Researcher: This site on dTTP/UTP pyrophosphatase, from the Bacteroidota/Chlorobiota group, mixes greasy side chains with charges and exposed backbone. How can a 63-residue minibinder cover the former while satisfying the latter?

The target: MLGNLDKYQIILASNSPRRKELMSGLGVDYVVRTLPDVDESYPADLAGAEIPEYISREKADAYRSIMQPGELLITADTIVWLDGKVLGKPEGREGAVEMLRSLSGKSHQVFTGVCLTTTEWQKSFTAASDVEFDVLSEEEIRYYVDKYQPMDKAGAYGVQEWIGYIGVKSISGSFYNIMGLPIQKLYGELKKL

The starting binder, our first template: QINLSKEEKEIIREIIEPLQKIIRAIMTWYAKNEDKLSKEEKKRIKRTLKILIKILKKLQKLV

Modeller: Every structure and outcome here is computed, and none has been confirmed by experiment.

Researcher: Binder Met27 rests against target Arg33, Leu35, Tyr63 and Ile66, and binder Leu56 against target Ser65 and Ile66. Would M27H+L56S be preferred over the template?

Modeller: No, the template is predicted to bind far better. The mutant has no reliable placement, perhaps because both replacements bring polar groups to a largely greasy patch.

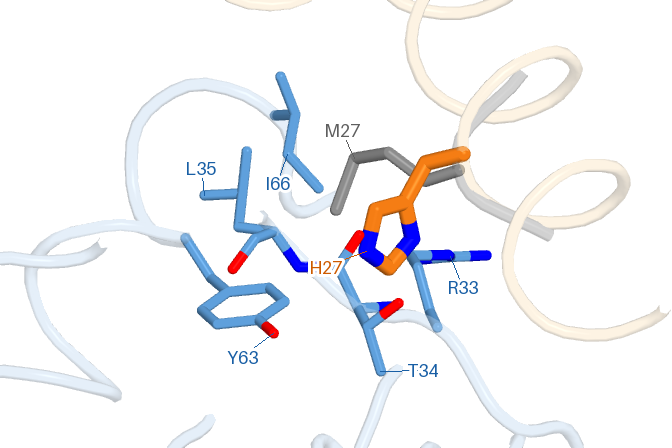
M27H laid onto the template's pose near target Arg33, Leu35 and Ile66, with old side chains gray, new ones orange and target residues blue. Throughout, dashed lines are the polar contacts of just the one model drawn; the text follows the consensus of the predictions, so the two can differ.

Researcher: Binder Ala31 touches target Val32, and its backbone hydrogen-bonds to target Asn15. Is binding gained or reduced with M27G+A31G?

Modeller: Gained, in the prediction, so this becomes the template. Gly27 forms a backbone-to-backbone hydrogen bond with target Thr34, while Gly31 only grazes the surface. Binder Thr28 now meets target Val31 and hydrogen-bonds to target Arg33, although binder Leu56 leaves target Ile66. Removing side chains probably lets the first helix settle closer.

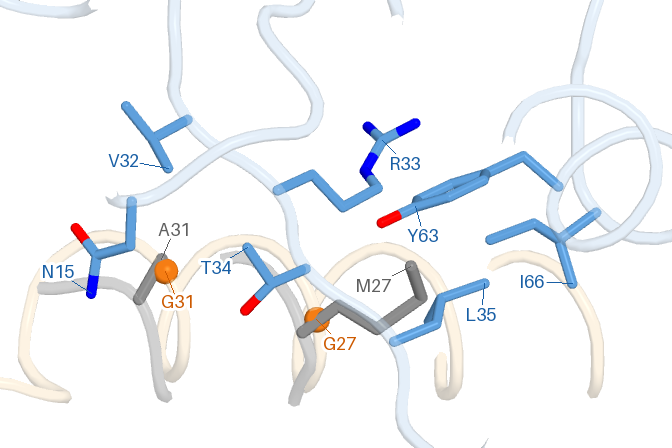
M27G and A31G beside target Asn15, Val32, Arg33 and Thr34.

Researcher: Binder Arg24 lies against target Arg33, Ile66 and Gln68, hydrogen-bonding to Gln68 and the Ile66 backbone. Binder Glu34 hydrogen-bonds to target Asn15. Is R24Y+E34R an improvement?

Modeller: No, it is a large predicted step backward, with no dependable pose. Tyrosine removes a positive charge near target Arg33, but probably cannot reproduce arginine's hydrogen bonds. E34R may contribute too.

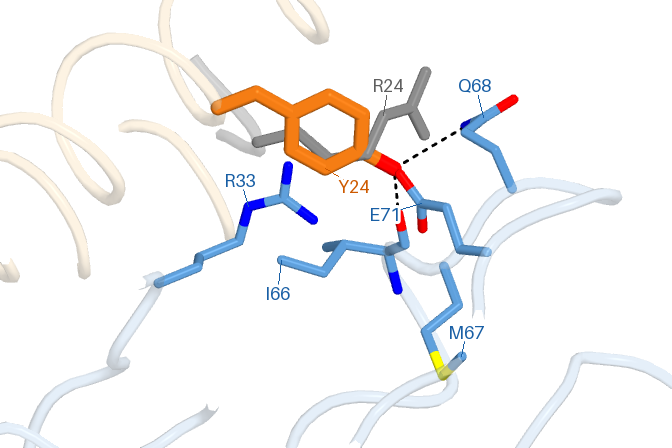
R24Y near target Arg33, Ile66 and Gln68.

Researcher: Suppose I introduce R24I+Y30S, where binder Tyr30 just brushes target Thr34. What happens?

Modeller: Predicted binding decreases sharply. Ile24 touches the same neighbours without the hydrogen bonds, Ser30 remains marginal, and binder Asp35 loses its salt bridge to target Lys20. Packing alone seems insufficient at position 24, though Y30S is not tested separately.

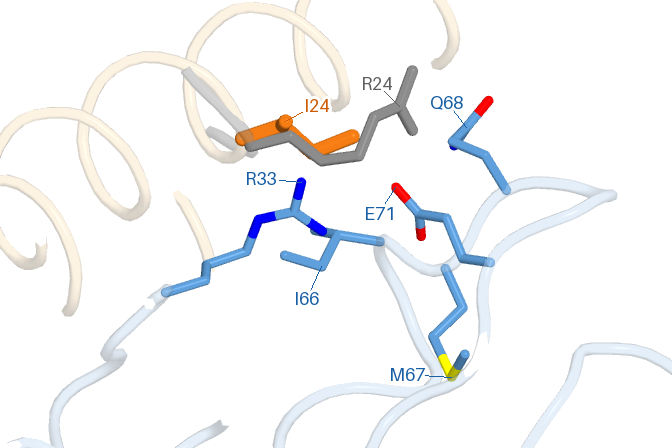
R24I beside target Arg33, Ile66 and Gln68.

Researcher: Binder Lys32 hardly reaches target Val32, and binder Glu40 has no lasting contact. Could K32Q+E40R boost binding?

Modeller: Yes, it is predicted to, and both replacements enter the template. Gln32 lies against target Val31 and Val32 and hydrogen-bonds to the Val32 backbone. Arg40 stays clear, and binder Lys57 slips from target Ser65. An amide suits an exposed strand edge, making Gln32 the plausible but unisolated cause.

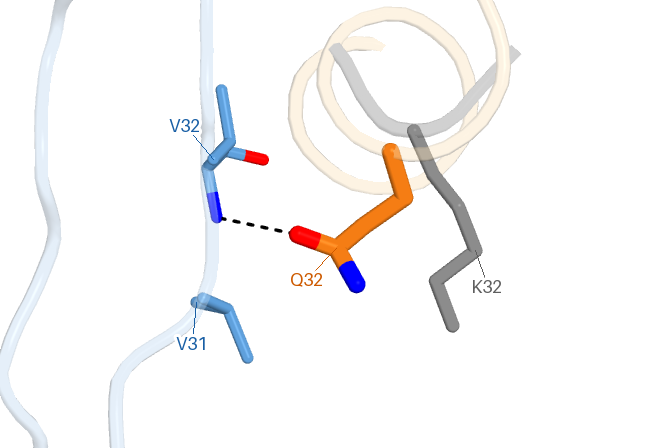
K32Q beside target Val31 and Val32.

Researcher: Neither Glu17 nor Ile26 of the binder steadily touches the target. Would E17I+I26L be preferred?

Modeller: No, neither design is predicted to bind better, so the template stays. The new side chains also miss the target, which probably explains the tie.

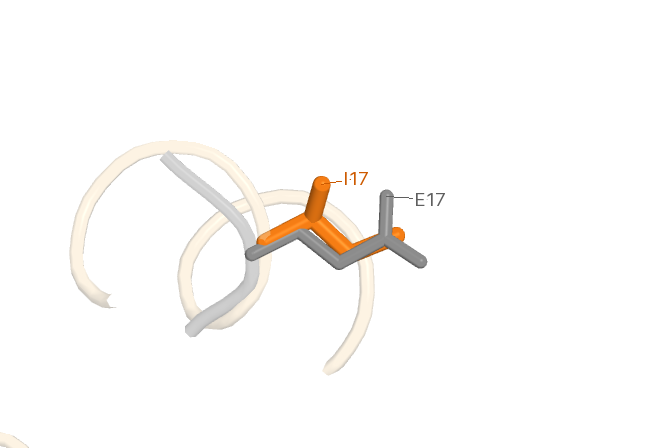
E17I, with no target residue close enough to draw.

Researcher: Binder Leu49 sits on target Pro36, and binder Gln60 hydrogen-bonds to the backbone of target Ser65. Is binding gained or reduced with L49F+Q60N?

Modeller: Greatly reduced, by prediction. Phe49 reaches target Leu35 as well as Pro36, but the shorter Asn60 loses contact. Binder Gln32 also loses its backbone hydrogen bond, and binder Asp35 its salt bridge. The bulky ring may shift the binder, or asparagine may simply fall short.

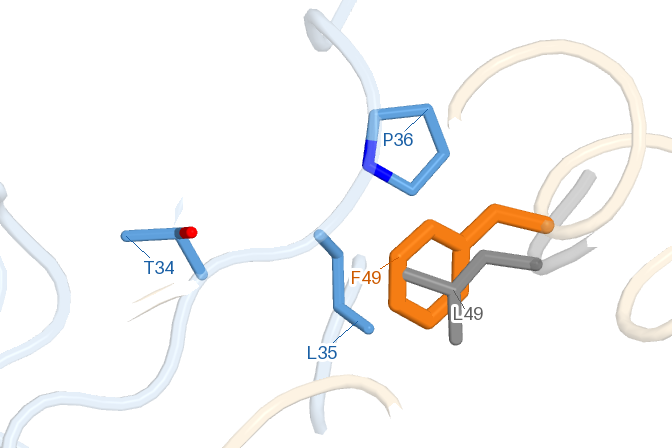
L49F beside target Thr34, Leu35 and Pro36.

Researcher: Binder Ile23 leans on target Ile66, while binder Lys57 skims target Ser65. Is I23L+K57F an improvement?

Modeller: No, it is a predicted step backward. Leu23 still meets target Ile66, and Phe57 presses on target Ser65. These contacts do not explain the decline.

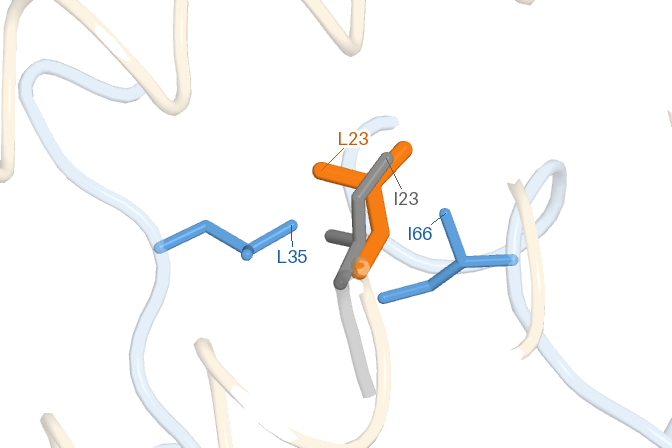
I23L near target Leu35 and Ile66.

Researcher: Binder Gln20 hydrogen-bonds to the backbone of target Ser65, near Arg24's network. What happens with Q20E+R24Q?

Modeller: Predicted binding falls steeply, and no convincing pose emerges. Glutamate cannot donate a hydrogen bond to a backbone carbonyl, and glutamine has less reach than arginine, so both attachments may suffer.

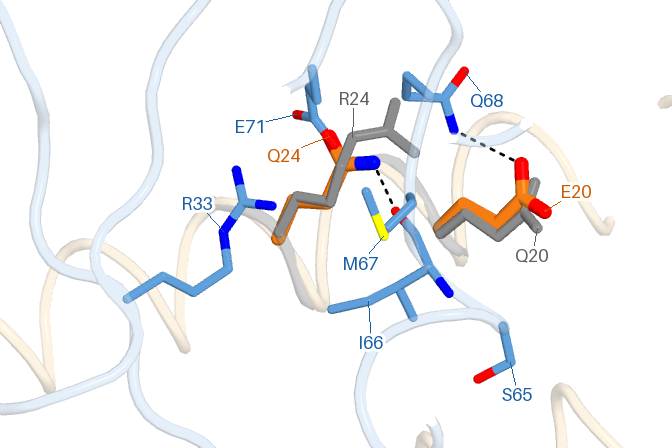
Q20E and R24Q near target Arg33, Ser65, Ile66 and Gln68.

Researcher: Binder Ile23 covers target Ile66, and binder Leu56 touches target Ser65. Could I23Q+L56N boost binding?

Modeller: No, it is expected to reduce binding. Gln23 keeps the contact, but Asn56 only brushes target Ser65 and Ile66. Polar amides probably cover this patch less well than hydrocarbon does.

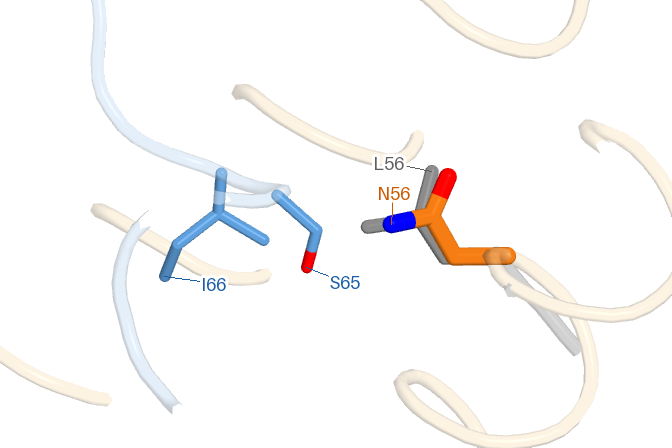
L56N beside target Ser65 and Ile66.

Researcher: Binder Arg24 sits near the like-charged target Arg33, and binder Gly27 bonds to the backbone of target Thr34. Would R24D+G27L be preferred?

Modeller: No, the template is strongly favored in the prediction. Asp24 gains a salt bridge to target Arg33, but gives up target Ile66 and Gln68 and approaches the negative target Glu71. Leu27 fills in against target Arg33, Leu35 and Tyr63 without the backbone bond. New contacts, including a salt bridge from binder Lys46 to target Asp37, apparently cannot repay those losses.

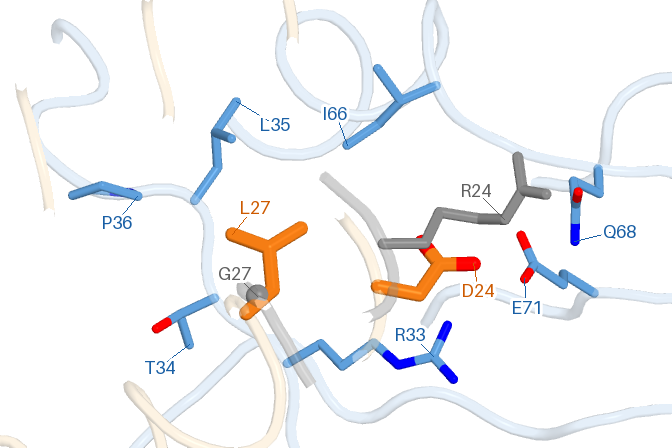
R24D and G27L near target Arg33, Thr34, Leu35 and Glu71.

Researcher: Binder Ala25 makes no steady contact, and binder Ile53 rests on target Leu35. Is binding gained or reduced with A25D+I53L?

Modeller: Neither: predicted binding is about unchanged, and the template stays. Asp25 remains off the interface, Leu53 keeps target Leu35, and binder Gln20 adds contact with target Ile66. Either aliphatic shape seems to serve at position 53.

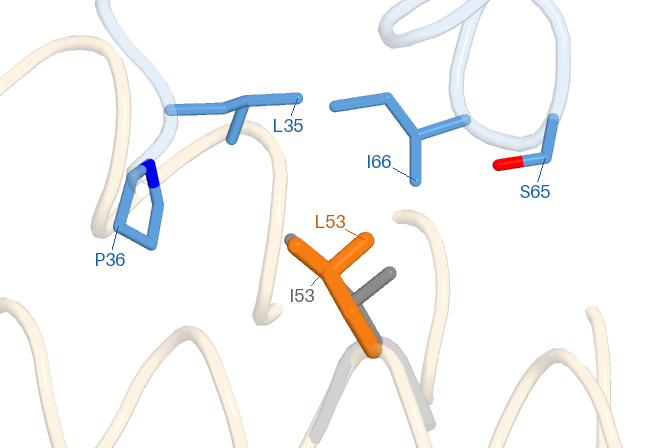
I53L near target Leu35 and Pro36.

Researcher: Is I23V+R24E+Y30F an improvement? It alters the binder's packing on target Ile66, its bonds around target Gln68 and its light touch on target Thr34.

Modeller: No, it is far worse in the prediction, with no trustworthy pose. Glutamate could complement target Arg33, but cannot donate arginine's hydrogen bonds. That fits the other Arg24 mutants, though the accompanying replacements could also matter.

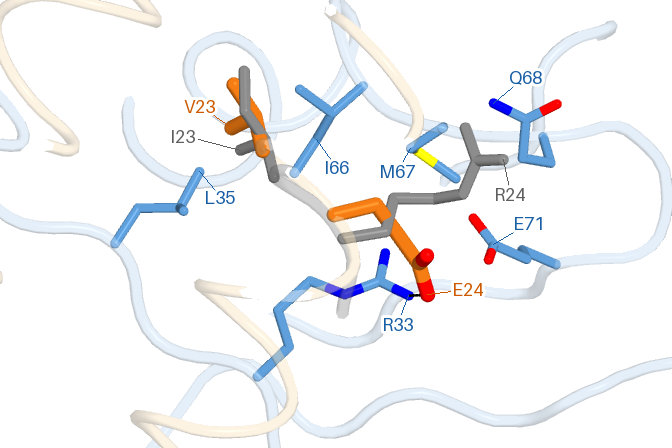
I23V and R24E near target Arg33, Ile66, Gln68 and Glu71.

Researcher: Binder Glu34 hydrogen-bonds to target Asn15, binder Lys50 touches target Pro36 and salt-bridges to target Asp37, and binder Ile53 meets target Leu35. What happens with E34Y+K50R+I53L?

Modeller: Predicted binding increases, and all three join the template. Tyr34 lies against target Asn15 without the hydrogen bond, while Arg50 and Leu53 preserve their predecessors' contacts. Since I53L appeared in a neutral mutant, the broader tyrosine or arginine may be responsible, but the contacts do not settle it.

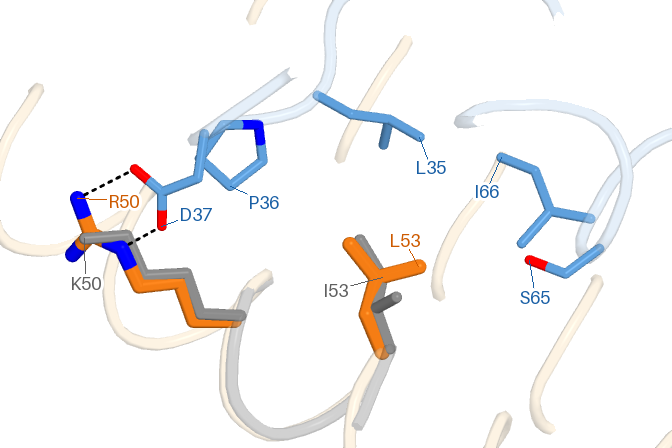
K50R and I53L near target Leu35, Pro36 and Asp37.

Researcher: Binder Gln20, Ile23 and Arg50 engage target Ser65, Ile66 and Asp37, respectively. Could Q20E+I23Y+R50P boost binding?

Modeller: No, it is predicted to weaken binding greatly. Glu20 loses its hydrogen bond, and Pro50 keeps target Pro36 but forfeits the salt bridge. Proline may also distort the second helix. Tyr23 additionally reaches target Leu35, and binder Tyr30 gains packing, apparently without compensating.

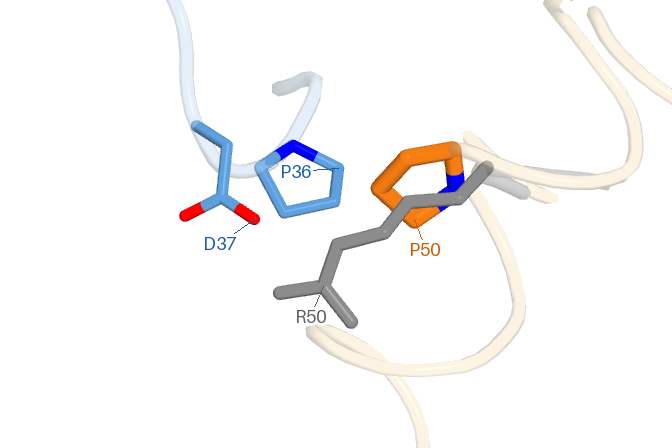
R50P beside target Pro36 and Asp37.

Researcher: Which design comes out best overall?

Modeller: The one carrying M27G+A31G+K32Q+E34Y+E40R+K50R+I53L. It is predicted to bind far better than the start, with a confidently modelled interface.

Its sequence: QINLSKEEKEIIREIIEPLQKIIRAIGTWYGQNYDKLSKREKKRIKRTLRILLKILKKLQKLV

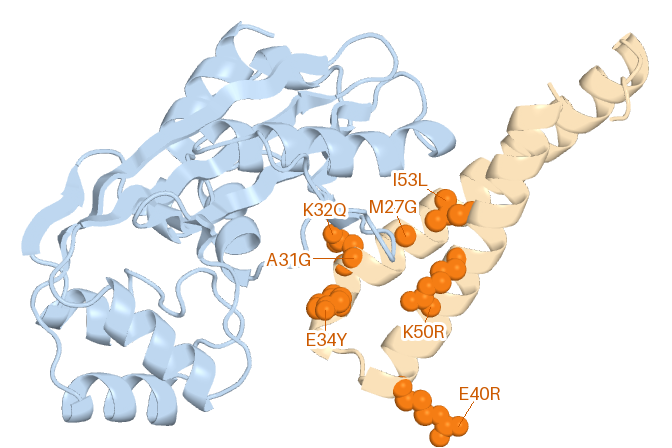
The final complex, with the target pale blue, the binder pale orange and side chains that differ from the start as orange spheres.

Researcher: What does this target want from a binder?

Modeller: The predictions favor hydrogen bonds to its exposed backbone: binder Gln20 and Gln60 to target Ser65, Arg24 to target Ile66, Gly27 to target Thr34, and Gln32 to target Val32. They favor glycines at binder positions 27 and 31, with Thr28 against target Val31 and Arg33, and accommodate Tyr34 against target Asn15. Aliphatic side chains at binder positions 23, 49, 53 and 56 cover target Ile66, Pro36, Leu35 and Ser65, while binder Asp35 and Arg50 pair with target Lys20 and Asp37.

Because replacements came in groups, individual credit remains uncertain. Still, the predictions argue against replacing binder Arg24 despite its like-charged neighbour, restoring bulk at 27, putting acid at 20, polar groups at 56 or proline at 50, and trading hydrogen bonds to the target's backbone for extra packing.